Substitutions in a minibinder against ribosomal silencing factor RsfS

Target, RsfS from Chloroflexota: MKNSEKDSGSTSAELEVGHASDLKEGNIQPIDPSRSAADLAVNSAANFQAENIHLLDVRGLSDFTDYFVILTATSSRHLRAVASDIEFSLKSEGHVIHHKEGDHTSGWTLLDYGNLIVHLFAPEYREFYDLESAWAEAKILRIIQ

Starting binder, 63 residues: MEELFEELIELAEELGGTLYRVLKKWAEKSKEKIRRGEISEEDLEEAIEIAKKQVEFKKEKEQ

Modelled complex:
């Protein structure tokens, strides 16, 4: 005369991180940490209103990195703010900067993450160097005006 | 013109790091662009002036 009841409804928990739109891509793609860092840099720059943001795939065209993110900031103060937000956002996701070159007052600042290089330009230097032309064979994976 | 490329490369080497690699590639492409008439020697002189400014910033920061 023993009641043994082990059958109880199980509650499933869904552990979802990130935005639903990222999950709706339909397919799970191989994780590429360098591409993930590049995408974060693009999104951070766009959120801080950097202009003409390009993500270039330079794999096979460069022997020192995989991706360029190239953007324009409209003043040296704006350039510093964009660079700082990119650094914060990438560090928050575990991407630690290797080093920085240039300076926000010089019109060209470079953030080196190894497999990702972020180029922040003042408008006149963006136009003058035209890095996309120097790497014209690279695929432009993202463009944010 | 060869003197201008040598000067730019020397400045890029003084900057070092990733800027050196980018500027070296840019300088090599600039030779092709000048031959095709897409840019001028004056543009190369301007790149040299910019690189000199970058070297000055580096020296002031003592990094």
């Amino acid at each position: 005369m023993k009641n043994s009841e082990k059958d109880s409804g199980s509650t499933s928990a869904e552990l979802e991180v990130g935005h639903a739109s990222d999950l709706k891509e339909g397919n799970i793609q191989p994780i590429d940490p360098s591409r993930s860092a590049a995408d974060l840099a693009v999104n951070s720059a766009a959120n801080f209103q950097a202009e003409n943001i390009h993500l270039l795939d330079v794999r096979g065209l460069s022997d020192f990195t995989d991706y360029f993110v190239i953007l324009t900031a409209t003043s040296s103060r704006h350039l510093r703010a964009v660079a700082s937000d990119i650094e914060f956002s990438l560090k928050s996701e575990g991407h630690v900067i290797h080093h920085k070159e240039g300076d926000h007052t010089s019109g060209w600042t470079l953030l080196d993450y190894g497999n990702l290089i972020v180029h922040l330009f003042a408008p006149e230097y963006r136009e003058f160097y035209d890095l996309e032309s120097a790497w014209a064979e690279a695929k432009i994976l993202r463009i944010i005006q | 013109m060869e003197e201008l490329f040598e000067e730019l490369i020397e400045l890029a080497e003084e900057l070092g790091g990733t800027l050196y690699r980018v500027l070296k590639k840019w300088a090599e492409k600039s030779k092709e662009k000048i031959r095709r008439g897409e840019i001028s020697e004056e543009d190369l002189e301007e790149a040299i002036e910019i690189a000199k400014k970058q070297v000055e910033f580096k020296k002031e920061k003592e990094q």

The site combines target strands carrying Glu101, Trp108 and Leu110, a helical stretch carrying Tyr125, Phe128 and Tyr129, and loops carrying Phe64 and Trp135. The binder meets this aromatic surface with its second and third helices. All structures and binding outcomes here are computed, not measured. Each trial is compared with the parent, the best design up to that point.

Q: Binder Gly16, in a loop, grazes target Glu101, and binder Arg21, in the second helix, rests on target Phe64. Could p.Gly16Asn + p.Arg21Phe boost affinity?

A: No, it is predicted to reduce binding, so the parent stays. Phe21 still meets target Phe64, but Asn16 finds no lasting partner. The loop may need glycine's flexibility, though either substitution could be responsible.

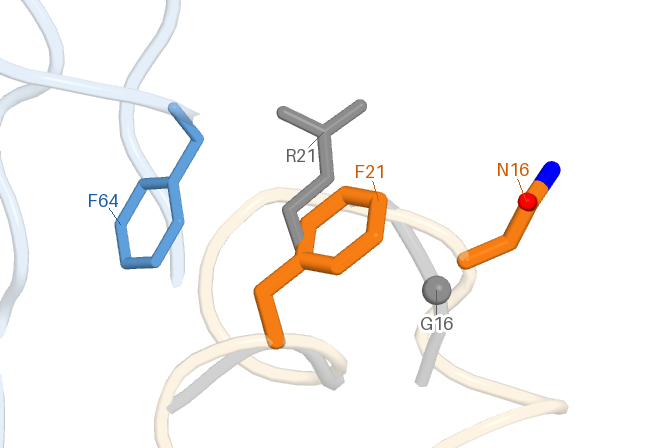
The site of p.Gly16Asn + p.Arg21Phe with target Phe64, showing old side chains in gray, new ones in orange and target residues in blue. The close-ups each come from a single predicted structure, whose polar contacts are dashed; a bond that most other predictions lack is treated as absent in the text.

Q: Binder Arg21 lies against target Phe64, and binder Leu23, on the same helix, against target Trp108 and Tyr129. Does p.Arg21Gly + p.Leu23Tyr gain or lose affinity?

A: It gains a great deal of predicted affinity and becomes the parent. Tyr23 keeps both aromatic neighbors and adds a hydrogen bond to target Tyr129, while Gly21 hardly reaches target Phe64. A ring that both packs and bonds plausibly explains the gain, although the substitutions are not separated.

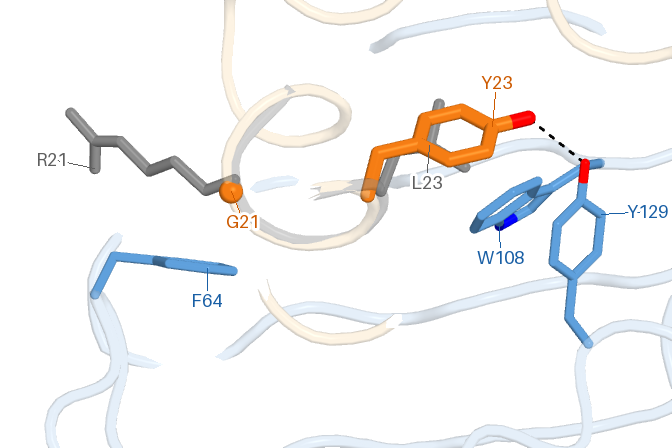
A close view of p.Arg21Gly + p.Leu23Tyr with target Phe64, Trp108 and Tyr129.

Q: Binder Tyr23 touches target Trp108 and bonds to target Tyr129, while nearby binder Lys25 leans on target Trp135. For binding, is p.Tyr23Leu + p.Lys25Gln one to keep or toss?

A: Toss; modelled binding worsens sharply. Leu23 packs without the hydrogen bond, Gln25 touches target Phe64 and Trp135, and binder Val22 loses target Leu131 and Trp135. The result supports a role for the tyrosine, with Gln25 possibly adding to the loss.

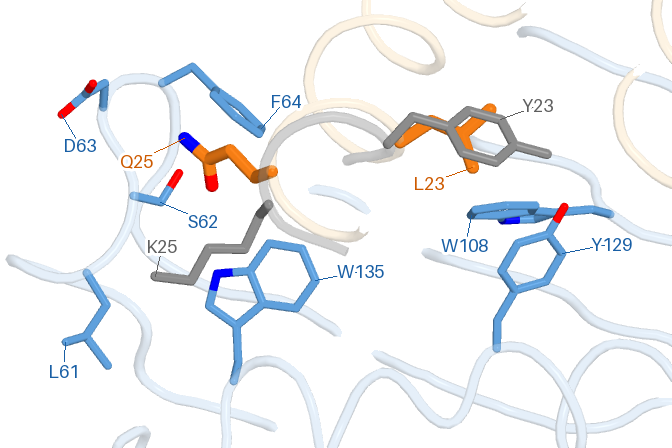
Substitutions p.Tyr23Leu + p.Lys25Gln among target residues including Phe64, Trp108, Tyr129 and Trp135.

Q: Binder Gly21 only brushes target Phe64, and binder Phe57, in the third helix, covers target Gly102 and Asp103. Is p.Gly21Arg + p.Phe57Ala worth synthesizing for tighter binding?

A: Yes, likely worth it: predicted binding improves, and this becomes the parent. Arg21 restores packing against target Phe64, while Ala57 just reaches target Asp103. The regained contact may help, or a bulky ring may be poorly suited to that polar target loop.

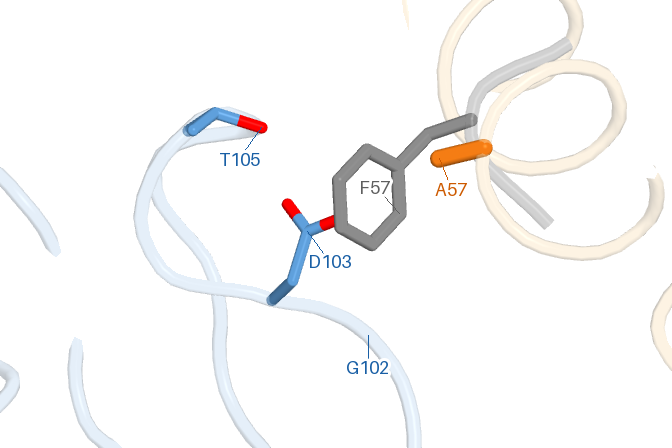
Substitution p.Phe57Ala beside target Gly102, Asp103 and Thr105.

Q: In the binder's third helix, Glu46 meets target Phe128, and Ile50 meets target Tyr125, Phe128 and Tyr129. Judge p.Glu46Tyr + p.Ile50His: does binding drop?

A: No, it climbs in the prediction, and both substitutions carry forward. Tyr46 lies against target Tyr125 and Phe128. His50 nestles among target Trp108, Tyr125 and Tyr129, hydrogen bonding to the last and to the backbone of target Ser106. Histidine's compact ring, with two nitrogens, seems suited to an aromatic pocket with polar partners, though Tyr46 may contribute.

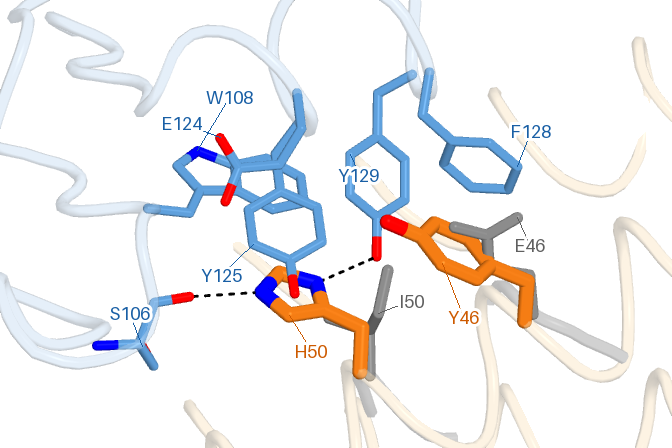
A close view of p.Glu46Tyr + p.Ile50His with target Ser106, Trp108, Tyr125, Phe128 and Tyr129.

Q: In the binder's second helix, Thr18 hydrogen bonds to target His99, Glu101 and Asp112, and Val22 sits among target Phe64, Trp108, His119, Leu131 and Trp135. Could p.Thr18Arg + p.Val22Phe boost affinity?

A: No, binding is expected to weaken, and the parent stands. Arg18 forms a salt bridge with target Asp112 but gives up threonine's side-chain hydrogen bonds. Phe22 additionally reaches target Phe68, Leu110 and Ile117. The added contacts perhaps fail to repay a disrupted polar network or a crowded pocket.

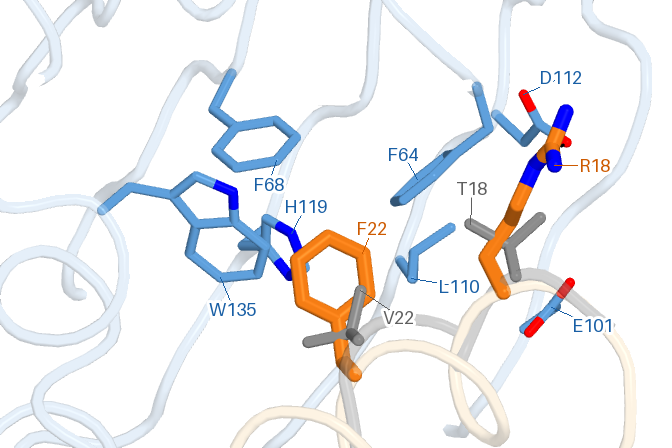
Substitutions p.Thr18Arg + p.Val22Phe among target residues including Phe64, Phe68, Glu101 and Asp112.

Q: Binder Tyr23 fits against target Trp108 and Tyr129, and binder Ala47, in the third helix, against target Phe128. Does p.Tyr23Gln + p.Ala47Leu gain or lose affinity?

A: It loses much predicted affinity and is set aside. Gln23 still hydrogen bonds to target Tyr129 but no longer packs against it, while Leu47 touches target Phe128 and Tyr129. The bond may be insufficient without the ring, or leucine may be too bulky here.

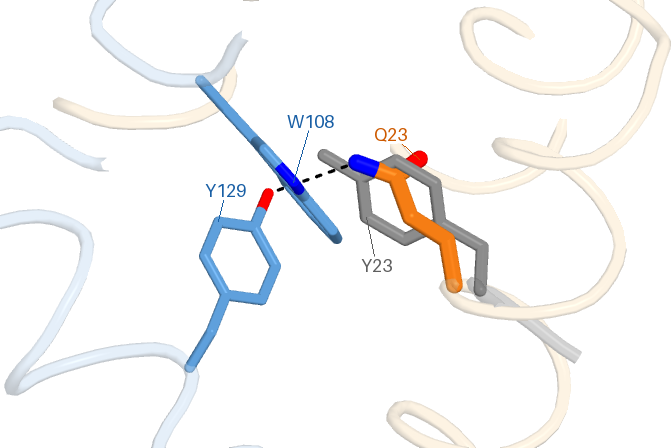
Substitution p.Tyr23Gln beside target Trp108 and Tyr129.

Q: Binder His50 bonds to target Ser106 and Tyr129, and binder Ala57 touches target Asp103. Keep or toss p.His50Phe + p.Ala57Lys?

A: Toss; computed binding is far worse. Phe50 contacts target Ser106 and Trp108 but makes neither hydrogen bond. Lys57 bonds to the backbone of target Gly102 and pairs with target Asp103, which loses its salt bridge to binder Lys61. With one bridge merely traded for another, histidine's missing bonds are a likely cost.

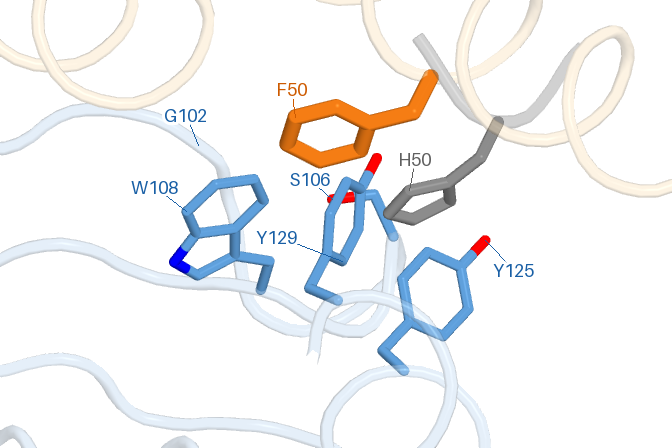
Substitution p.His50Phe with target Gly102, Ser106, Trp108, Tyr125 and Tyr129.

Q: Binder Arg21 rests on target Phe64, and binder Tyr23 offers its hydroxyl to target Tyr129. Is p.Arg21His + p.Tyr23Phe worth making for tighter binding?

A: No, it is predicted to bind worse, so the parent remains. His21 keeps target Phe64, and Phe23 keeps target Trp108 and Tyr129 but cannot form the hydrogen bond. This suggests that the hydroxyl matters, although binder Thr18 also loses its bond to target His99.

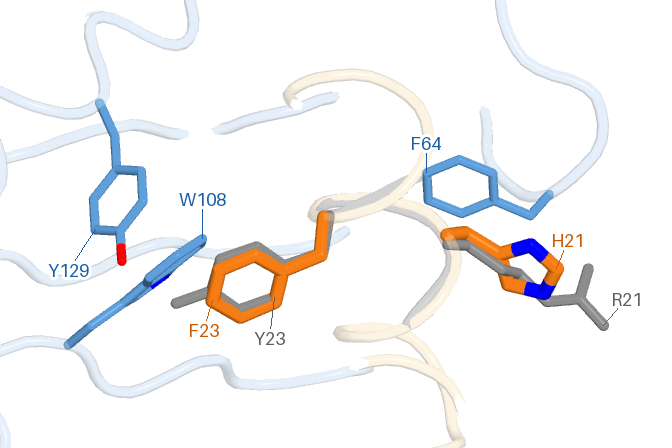
A close view of p.Arg21His + p.Tyr23Phe with target Phe64, Trp108 and Tyr129.

Q: Binder Tyr23 contacts target Trp108 and Tyr129, and binder Tyr46 contacts target Tyr125 and Phe128. Judge p.Tyr23Val + p.Tyr46Ala: does binding drop?

A: Yes, modelled binding drops, and neither substitution is kept. Val23 reaches only target Trp108, and Ala46 has no stable contact. Binder His50 also loses its hold on target Trp108 and Tyr129, so one or both tyrosines may help to position it.

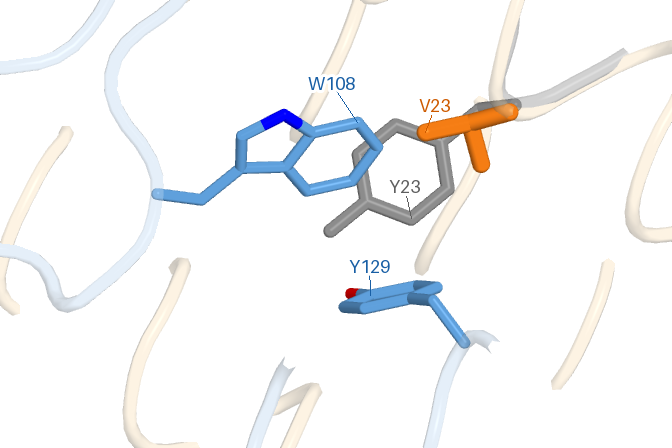
Substitution p.Tyr23Val beside target Trp108 and Tyr129.

Q: In the binder's third helix, Asp43 touches target Phe128, and His50 links target Ser106 and Tyr129. Could p.Asp43Val + p.His50Trp boost affinity?

A: No, it is predicted to reduce binding greatly, leaving the parent in place. Val43 retains target Phe128. Trp50 keeps the backbone bond to target Ser106 and packing with target Trp108 and Tyr125, but loses target Tyr129 entirely. The larger ring probably cannot satisfy both polar partners.

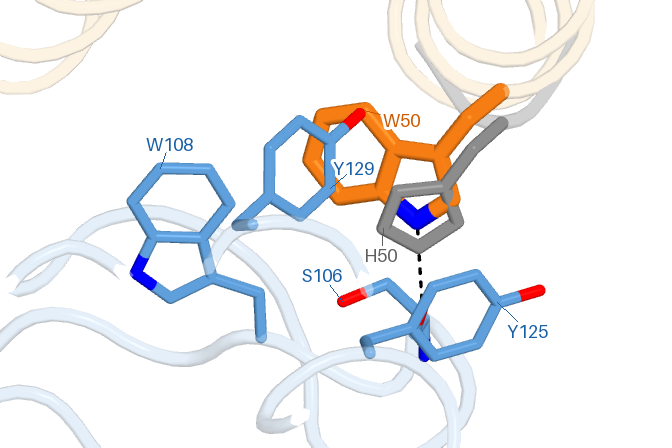
Substitution p.His50Trp with target Ser106, Trp108, Tyr125 and Tyr129.

Q: Binder Asp43 sits against target Phe128, and binder Gln54, further along the helix, against target Ser106. Does p.Asp43Phe + p.Gln54Ala gain or lose affinity?

A: Neither; predicted affinity is about the same, and the parent is retained. Phe43 still meets target Phe128, while Ala54 only skims target Ser106. Both positions seem peripheral, unless opposite effects cancel.

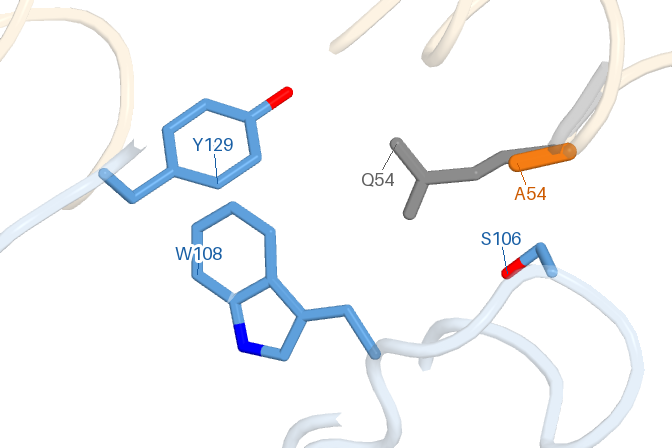
Substitution p.Gln54Ala with target Ser106, Trp108 and Tyr129.

Q: Binder Gly16 lightly touches target Glu101, and binder Ala47 abuts target Phe128. Keep or toss p.Gly16Lys + p.Ala47Met?

A: Toss; predicted binding falls steeply. The new residues keep the same partners, so their own contacts do not explain it. Elsewhere, binder Trp26 loses target Phe128 and binder Thr18 loses its bond to target His99, suggesting that added bulk shifts the fit.

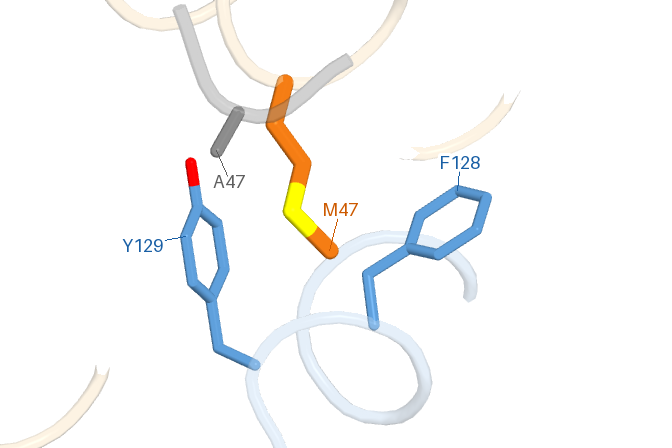
Substitution p.Ala47Met beside target Phe128 and Tyr129.

Q: Binder Tyr46 covers target Tyr125 and Phe128, while binder His50 bonds to target Ser106 and Tyr129. Is p.Tyr46Gly + p.His50Val worth synthesizing for tighter binding?

A: No, it is expected to bind far worse and is discarded. Gly46 scarcely reaches target Phe128. Val50 touches target Tyr125 and Tyr129 but loses target Trp108 and both hydrogen bonds. Those losses probably matter, and glycine may also destabilize the helix.

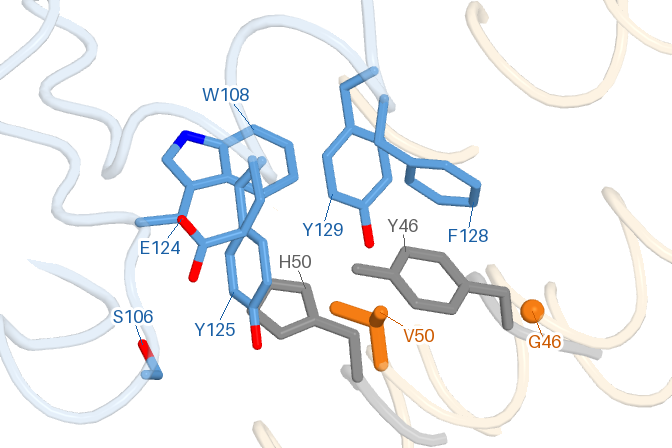
A close view of p.Tyr46Gly + p.His50Val with target Ser106, Trp108, Tyr125, Phe128 and Tyr129.

Q: Binder Tyr23 and His50 each press against target Trp108 and hydrogen bond to target Tyr129. Judge p.Tyr23Met + p.His50Met: does binding drop?

A: Yes, computed binding drops a long way, and the parent stays. Met23 touches only target Trp108, and Met50 lies against target Tyr125, Phe128 and Tyr129, neither forming a hydrogen bond. Flexible nonpolar chains apparently cannot replace these polar rings.

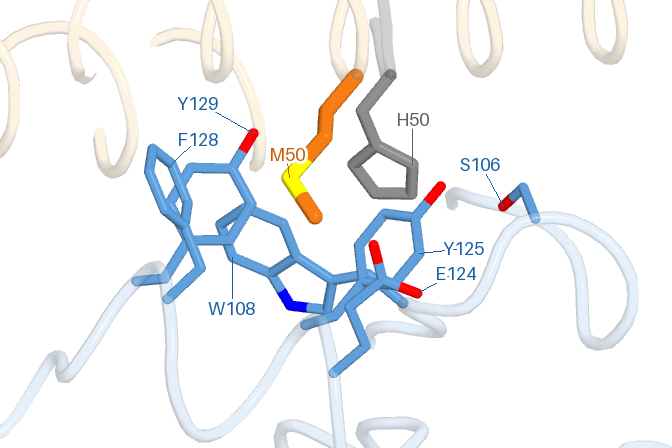
Substitution p.His50Met with target Ser106, Trp108, Tyr125, Phe128 and Tyr129.

Q: Binder Asp43 and Tyr46 both meet target Phe128, and the tyrosine also meets target Tyr125. Could p.Asp43Lys + p.Tyr46Ile boost affinity?

A: No, predicted binding stays about level, so the parent is unchanged. Both new residues touch target Phe128, and Lys43 bonds to its backbone, while Ile46 loses target Tyr125. Nonpolar packing may suffice at position 46, or the new bond may offset the loss.

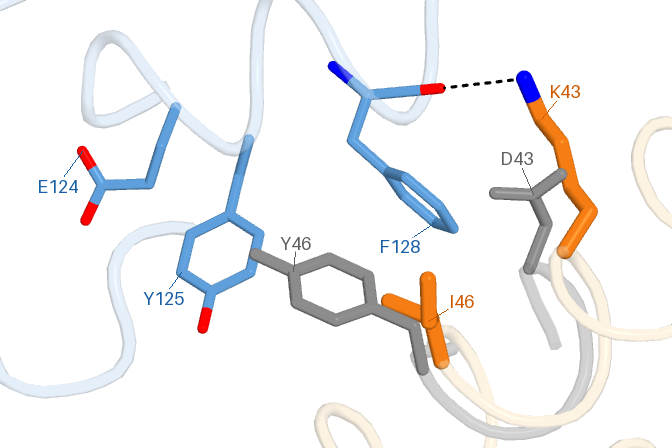
Substitutions p.Asp43Lys + p.Tyr46Ile with target Glu124, Tyr125 and Phe128.

The best design overall comes from the fifth trial and differs from the start by p.Leu23Tyr + p.Glu46Tyr + p.Ile50His + p.Phe57Ala. It is predicted to bind far better than the start, with a confidently modelled interface.

Final binder: MEELFEELIELAEELGGTLYRVYKKWAEKSKEKIRRGEISEEDLEYAIEHAKKQVEAKKEKEQ

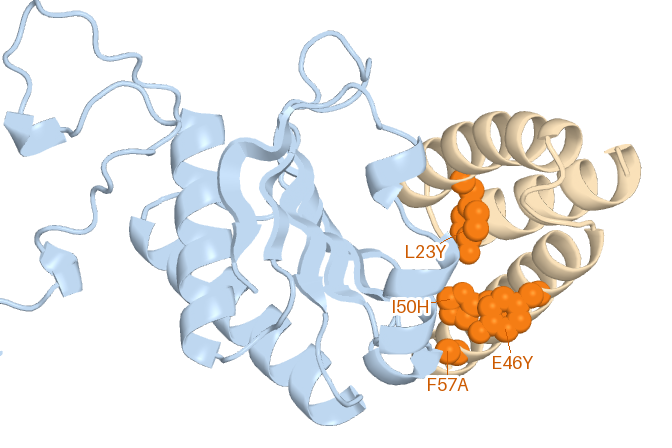
The whole final complex, with the target pale blue, the binder pale orange and side chains that differ from the start as orange spheres.

The predictions favor polar rings at binder positions 23 and 50, where tyrosine and histidine both pack against target Trp108 and hydrogen bond to target Tyr129, and histidine also bonds to the backbone of target Ser106. Around them, the favored binder keeps Thr18 for hydrogen bonds to the target strands, Leu19 and Val22 for hydrophobic packing, Arg21 against target Phe64, and Trp26 against target Phe128 and Tyr129. Binder position 46 appears to accept tyrosine or isoleucine, alanine suffices at 57, and 43 and 54 look tolerant.

Because substitutions come in pairs, individual preferences remain inferences. With that limit, the predictions argue against replacing binder Gly16, enlarging binder Thr18, Val22 or Ala47, and giving up either the ring or the hydrogen bonds at binder positions 23 and 50.